# Mutating a minibinder against Ignisphaera signal recognition particle 19 kDa protein

The binder covers the face of a β-sheet on the signal recognition particle 19 kDa protein from Ignisphaera, along with neighboring loops and helical residues. This surface has a hydrophobic center and a border of polar and charged side chains.

Target sequence: MDAIMDVKILWMHYFDCSLPRRLGRKLPKHLCIERPKPDEILDACKEIGISCEYLENKKYPRIWYKLSGMILAHTAERKYQLLKKIAVIMLKRRRSKTST

Starting binder, 70 residues: SDDDMSPEENRREFRMVSRVILSFLREKGYSEENIEEVRRLRKEVYREAIKNGENPGDKFIVETRKKLGF

Backbone model:
Amino acid sequence: MDAIMDVKILWMHYFDCSLPRRLGRKLPKHLCIERPKPDEILDACKEIGISCEYLENKKYPRIWYKLSGMILAHTAERKYQLLKKIAVIMLKRRRSKTST
Amino acid sequence: SDDDMSPEENRREFRMVSRVILSFLREKGYSEENIEEVRRLRKEVYREAIKNGENPGDKFIVETRKKLGF
Repeated sequence: MDAIMDVKILWMHYFDCSLPRRLGRKLPKHLCIERPKPDEILDACKEIGISCEYLENKKYPRIWYKLSGMILAHTAERKYQLLKKIAVIMLKRRRSKTST
Repeated sequence: SDDDMSPEENRREFRMVSRVILSFLREKGYSEENIEEVRRLRKEVYREAIKNGENPGDKFIVETRKKLGF
């Protein structure tokens, strides 16, 4: 019970190929996702078997919503390892969608 | 390292997290008293997280959930 109280924030900009590292991208170019969507991260969470939820900042929909949104991942896993796992799944799923 | 954040980056991310959480609480109908209790957590949570080398936003969400149970 207590171990599942850990939360890791996954900002959308952590994954985004369209952003330089100085603007918040955490993943290298070969692992990042072009303009990632929240549902893609949530679906990856389900595949990994962790609980994730999306919190949108509806009151301040200015420049930040084009750069980032916030996912809460309920896990004790180290953040960078989690980012890599999610990104691999997202890339795999995008490649499957573009097979047509 | 690649994971290190400057003090300014930490503060910026923490402000964003705080805005999202407080907005979420209002959307869910929490009282203004509950929301004020969560707002009062910010300074101590930030200070403690930085002291311990933790991400302040991650810690703030954990502490908010402990206080209010969301």

Every complex described here is a computed model, and every outcome is a prediction rather than a measurement.

Initially, binder helix 1 lies across target I9, W11, L55 and M70, while helix 3 meets target V7, K8, I9, E53 and K79. Each design adds one binder mutation to the reference, the best design so far, and is compared with it. The starting binder is the first reference.

## 1. I21K

I21K, in helix 1, ranks far lower than the reference. The isoleucine only grazes target L55 and M70, and the lysine design has no reliably modeled complex. A charge is probably costly beside these hydrophobic residues, although disruption of the binder's own packing is also possible.

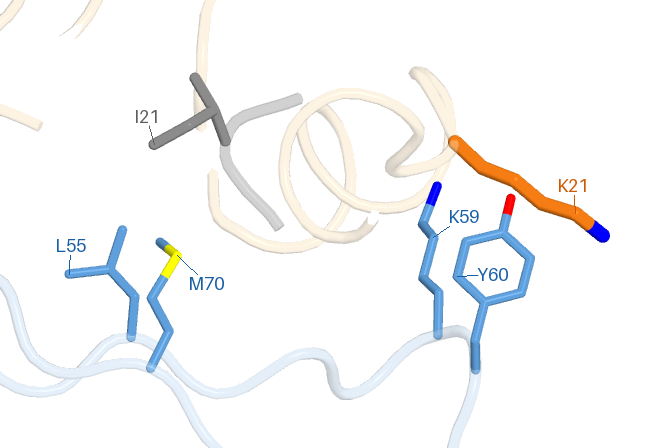
I21K, overlaid on the reference pose near target L55, K59, Y60 and M70, with the old side chain gray, the new one orange and target residues blue. Dashes in these pictures mark polar contacts in a single prediction; a bond that most other predictions lack is treated as absent in the text.

## 2. M16Y

M16Y is predicted to bind more weakly. The methionine, in helix 1, rests against target W11, whereas the tyrosine's contacts are unknown because the binder's placement becomes uncertain. A flexible chain may follow the indole surface more easily than a rigid ring can.

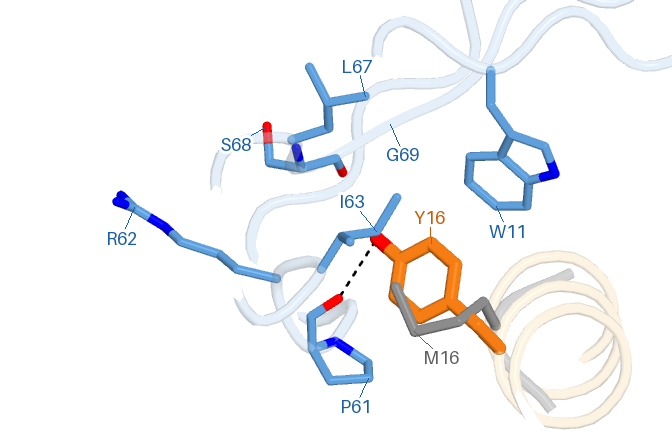
M16Y with target W11, P61, R62, I63 and L67.

## 3. G57V

The calculation strongly disfavors G57V. This helix 3 glycine just brushes target I9, and valine leaves the model without a dependable binding arrangement. A branched side chain may not fit where the backbone approaches the sheet so closely.

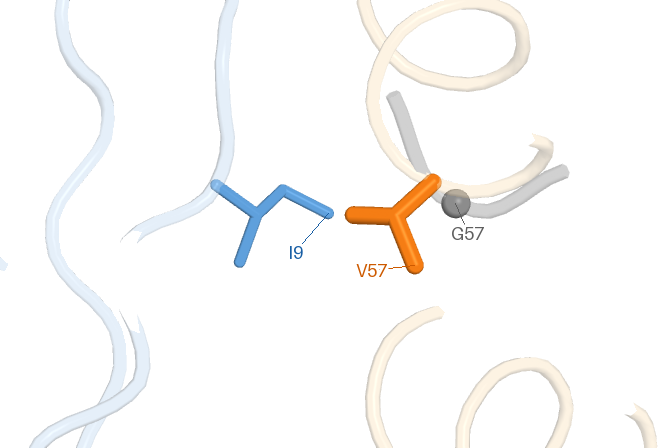
G57V, superimposed on the reference pose beside target I9.

## 4. V17M

V17M ranks level with the reference. The helix 1 valine contacts target I9 and W11. Methionine keeps both and reaches target M70, which binder I21 now also engages. The site appears to accept a longer, flexible hydrophobic chain without rewarding it.

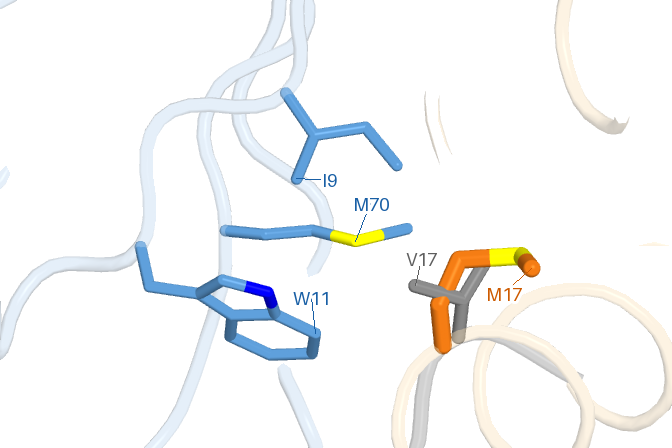
V17M among target I9, W11 and M70.

## 5. D3E

D3E leaves predicted binding essentially unchanged. In the N-terminal loop, the aspartate skims target Y80, while the longer glutamate lies against both K79 and Y80. Added contact from a presumably mobile tail may be worth little.

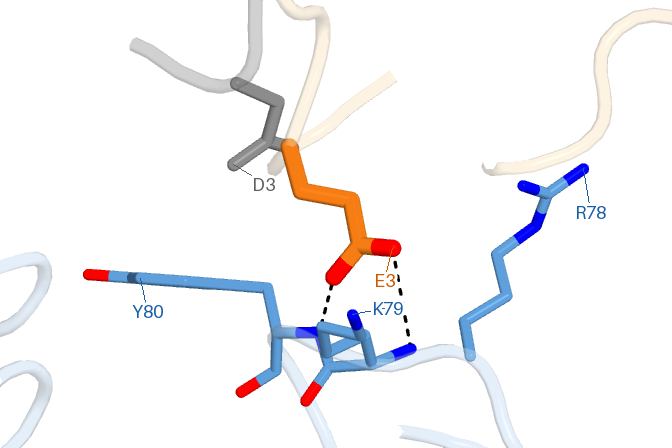
D3E near target R78, K79 and Y80.

## 6. D58E

D58E gives a large predicted gain. The helix 3 aspartate contacts target V7 and K8, hydrogen-bonds to the I9 backbone and forms a salt bridge with K79. Glutamate preserves these interactions and adds packing against I9.

Elsewhere, binder E13 gains a hydrogen bond to target W11, binder R65 gains one to target H74, and binder I21 settles against target M70, although binder V17 loses target I9. The extra methylene may let the side chain reach the strand backbone while both helices seat more comfortably. This design becomes the reference.

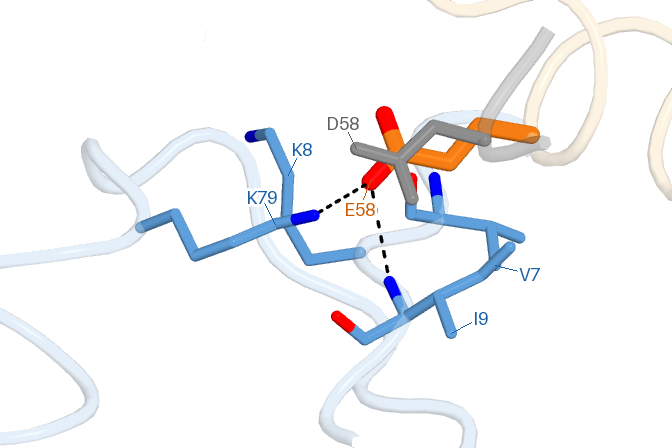
D58E with target V7, K8, I9 and K79.

## 7. G57S

G57S is expected to hurt binding. Serine, like glycine, makes only marginal contact with target I9, so the contacts do not explain the loss. Together with G57V, the result suggests that even a small side chain is awkward here, whether at the interface or within the binder.

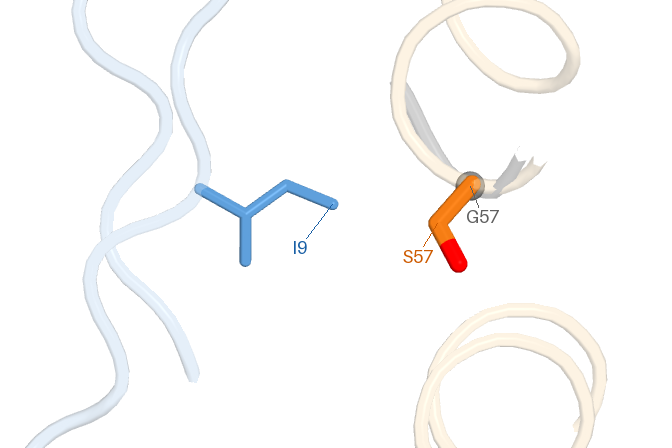
G57S next to target I9.

## 8. N55Q

With N55Q, the design ranks lower. The asparagine, in the loop before helix 3, lightly touches target K79. Glutamine has no persistent target contact, though binder V17 regains target I9. So faint a contact hardly accounts for the loss, and asparagine may instead suit the loop's shape.

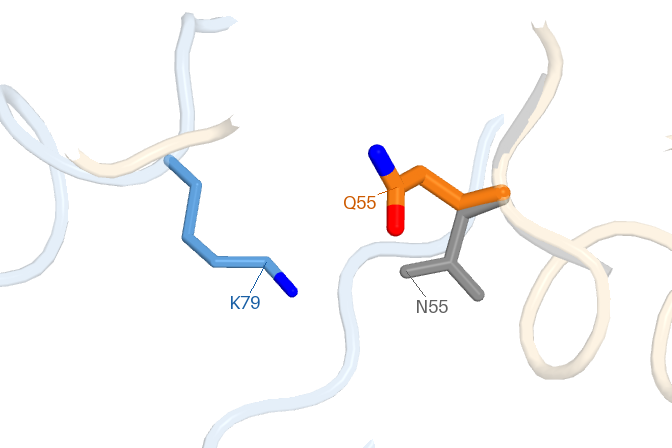
N55Q near target K79.

## 9. R65M

R65M is neither favored nor disfavored. The helix 3 arginine forms a salt bridge with target E53 and a hydrogen bond with H74. Methionine trades these for packing against target M5 and H74, and binder V17 recovers target I9. Nonpolar contact may compensate for the polar bonds, so the reference keeps arginine without depending on its charge.

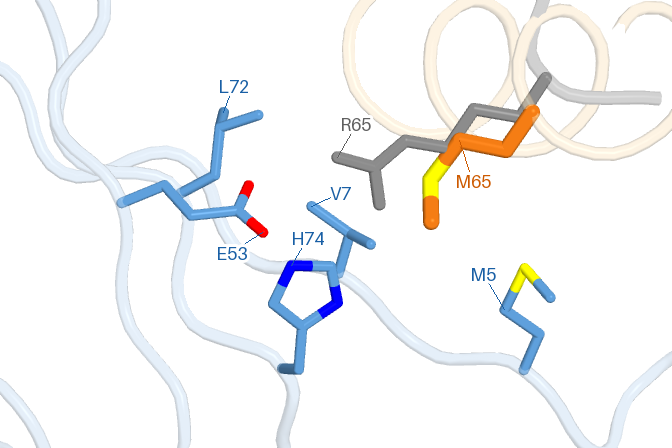
R65M with target M5, V7, E53, L72 and H74.

## 10. E58Q

Predicted binding holds steady with E58Q. Glutamine loses the salt bridge to target K79 but still lies along V7, K8 and I9, and its backbone hydrogen-bond partner shifts from I9 to V7. Since neutral glutamine matches glutamate and the shorter aspartate ranks far below glutamate, reach seems to matter more than charge.

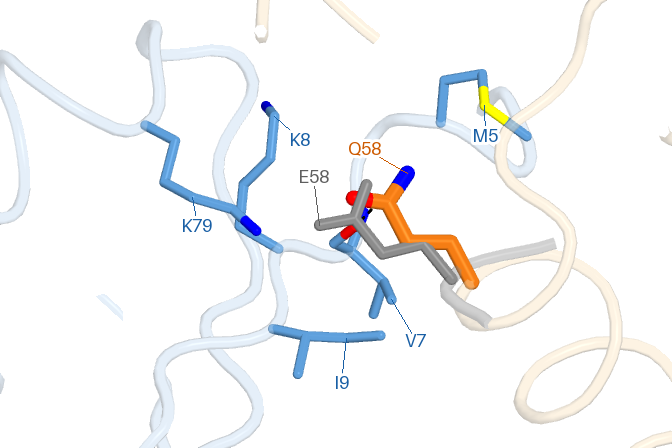
E58Q alongside target V7, K8, I9 and K79.

## 11. I21N

I21N produces a large predicted loss. The isoleucine now sits against target M70, but with asparagine no trustworthy complex emerges. A neutral polar residue thus fares poorly, as lysine does, suggesting that the position needs hydrophobic character and that charge is not the only problem.

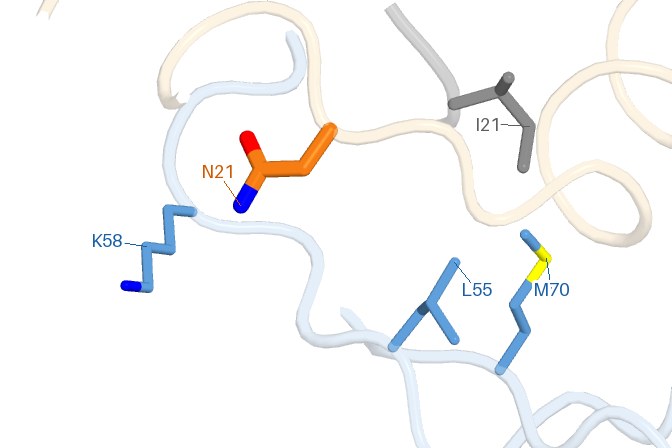
I21N, overlaid on the reference pose near target L55, K58 and M70.

## 12. V17Y

V17Y is predicted to bind much more weakly. In this reference the valine contacts target W11 and M70, while the tyrosine design cannot be placed with confidence. Because methionine is tolerated, the likely obstacle is the broad, rigid ring or its hydroxyl in a closely packed hydrophobic site.

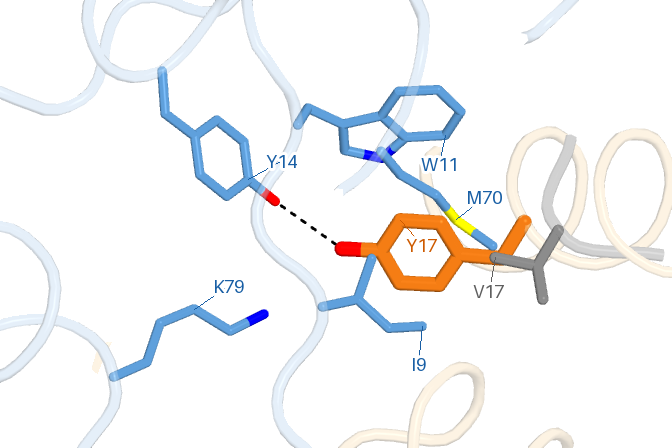
V17Y with target I9, W11, Y14, M70 and K79.

## 13. V20I

V20I ranks higher than the reference. The helix 1 valine contacts target L55, N57 and M70. Isoleucine retains them and extends to W11, while binder V17 regains target I9. That recovery also occurs in designs with no gain, so the likelier cause is the added carbon filling space over the sheet. This design, carrying D58E and V20I, becomes the reference.

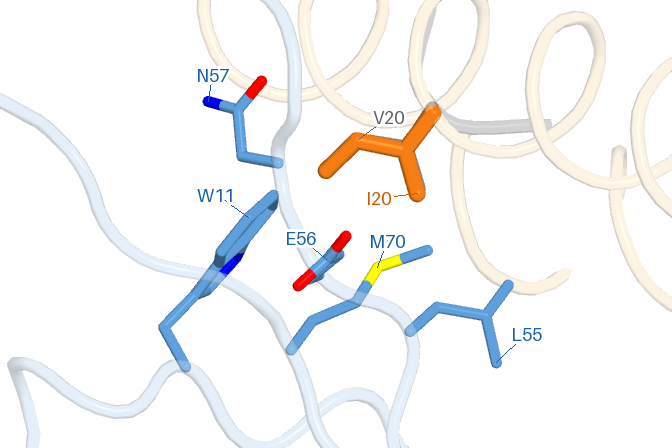
V20I among target W11, L55, N57 and M70.

## 14. F24R

F24R makes no appreciable difference to the ranking. The phenylalanine, farther along helix 1, leans on target L55. Arginine maintains that contact, presumably through its aliphatic stem, and adds a salt bridge to target E53. An exposed ion pair may only offset the loss of the ring.

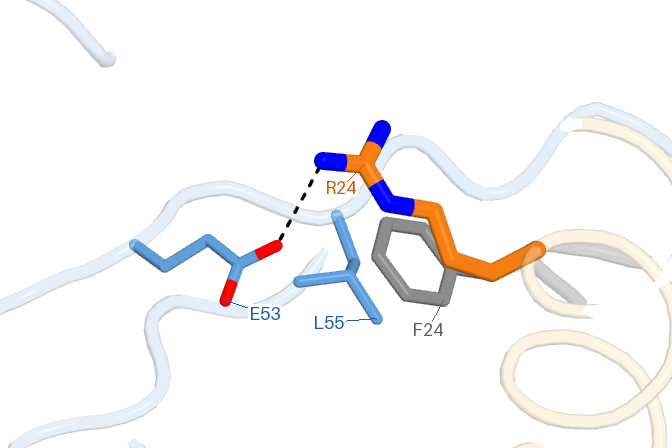
F24R with target E53 and L55.

## 15. I61V

The calculation treats I61V as neutral. The helix 3 isoleucine contacts target V7, I9 and L72, and the shorter valine keeps V7 and L72. A branched hydrophobic residue seems adequate here even without reaching I9.

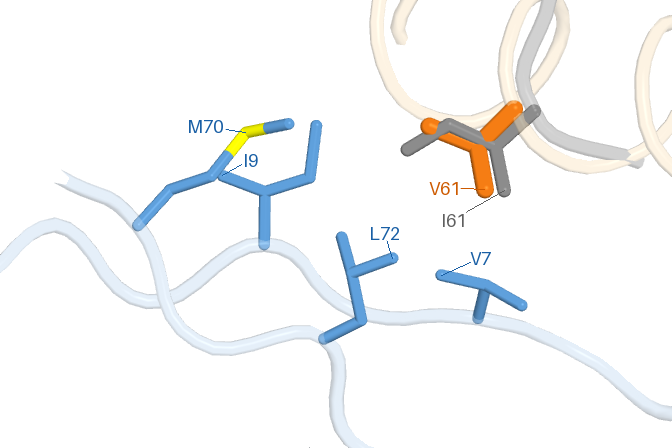
I61V near target V7, I9, M70 and L72.

## 16. F24Y

F24Y is predicted to bind about as tightly as the reference. Either ring rests on target L55, and the hydroxyl gains no target partner. Binder V62 and K66 lose contact with target M5 at no evident cost. As with arginine, the tolerance suggests a partly exposed position.

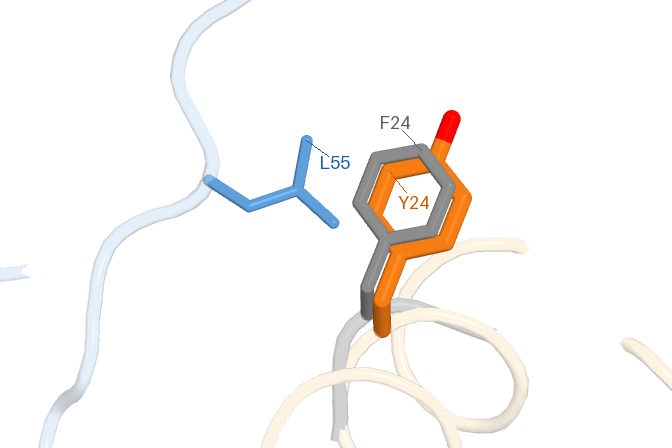
F24Y beside target L55.

## 17. D2I

D2I brings neither a predicted gain nor a loss. The aspartate, in the N-terminal loop, contacts target R78 and K79 and hydrogen-bonds to the K79 backbone. Isoleucine instead lies against target Y14, K26, K79 and Y80. That such different chemistries rank alike suggests an adaptable tail.

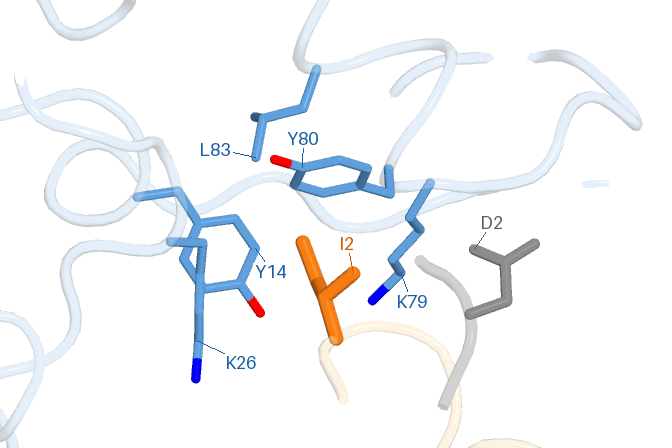
D2I near target Y14, K26, K79, Y80 and L83, with the old binder overlaid on the new pose.

## 18. S1N

S1N ranks about the same as the reference. Neither residue holds a steady contact with the target, consistent with a terminus that points into solvent.

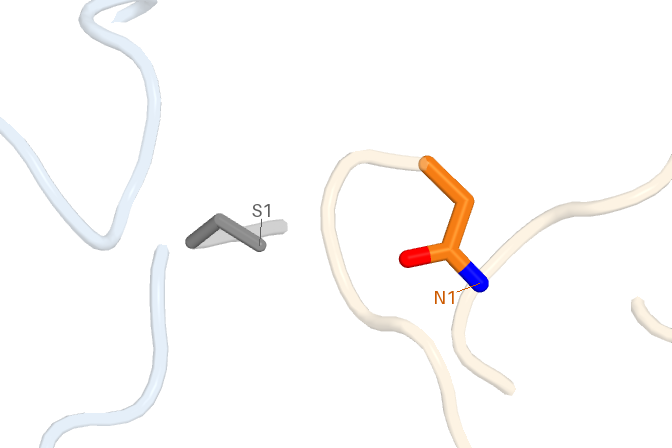
S1N, with the old binder overlaid on the new pose and no target residue close enough to draw.

## The final design

The best design overall is design 13, which combines D58E and V20I. It ranks far higher than the starting binder, and its interface is modeled with confidence.

Final binder: SDDDMSPEENRREFRMVSRIILSFLREKGYSEENIEEVRRLRKEVYREAIKNGENPGEKFIVETRKKLGF

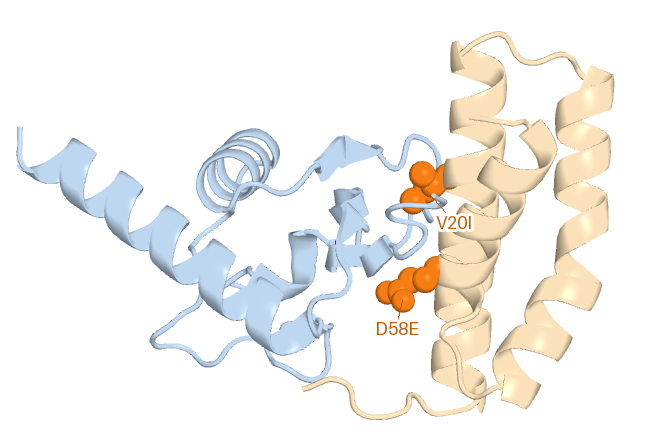
The final complex, with the target pale blue, the binder pale orange and the side chains of D58E and V20I as orange spheres.

## What the target wants from a binder

The predictions favor closely fitted aliphatic side chains from helix 1 over target I9, W11, L55 and M70. At binder positions, this means methionine over tyrosine at 16, valine or methionine at 17, isoleucine over valine at 20, and isoleucine at 21.

In helix 3, they favor glutamate or glutamine at 58, long enough to lie along target V7 to I9 and hydrogen-bond to that strand's backbone. Glycine is preferred at 57, isoleucine or valine serves at 61, and asparagine is preferred to glutamine at loop position 55.

Binder positions 1 to 3, 24 and 65 tolerate the substitutions tried, and individual salt bridges to target E53 or K79 make little predicted difference. The changes to avoid, according to the calculation, are polar or charged residues at binder position 21, tyrosine at 16 or 17, a side chain at 57, and the shorter aspartate at 58.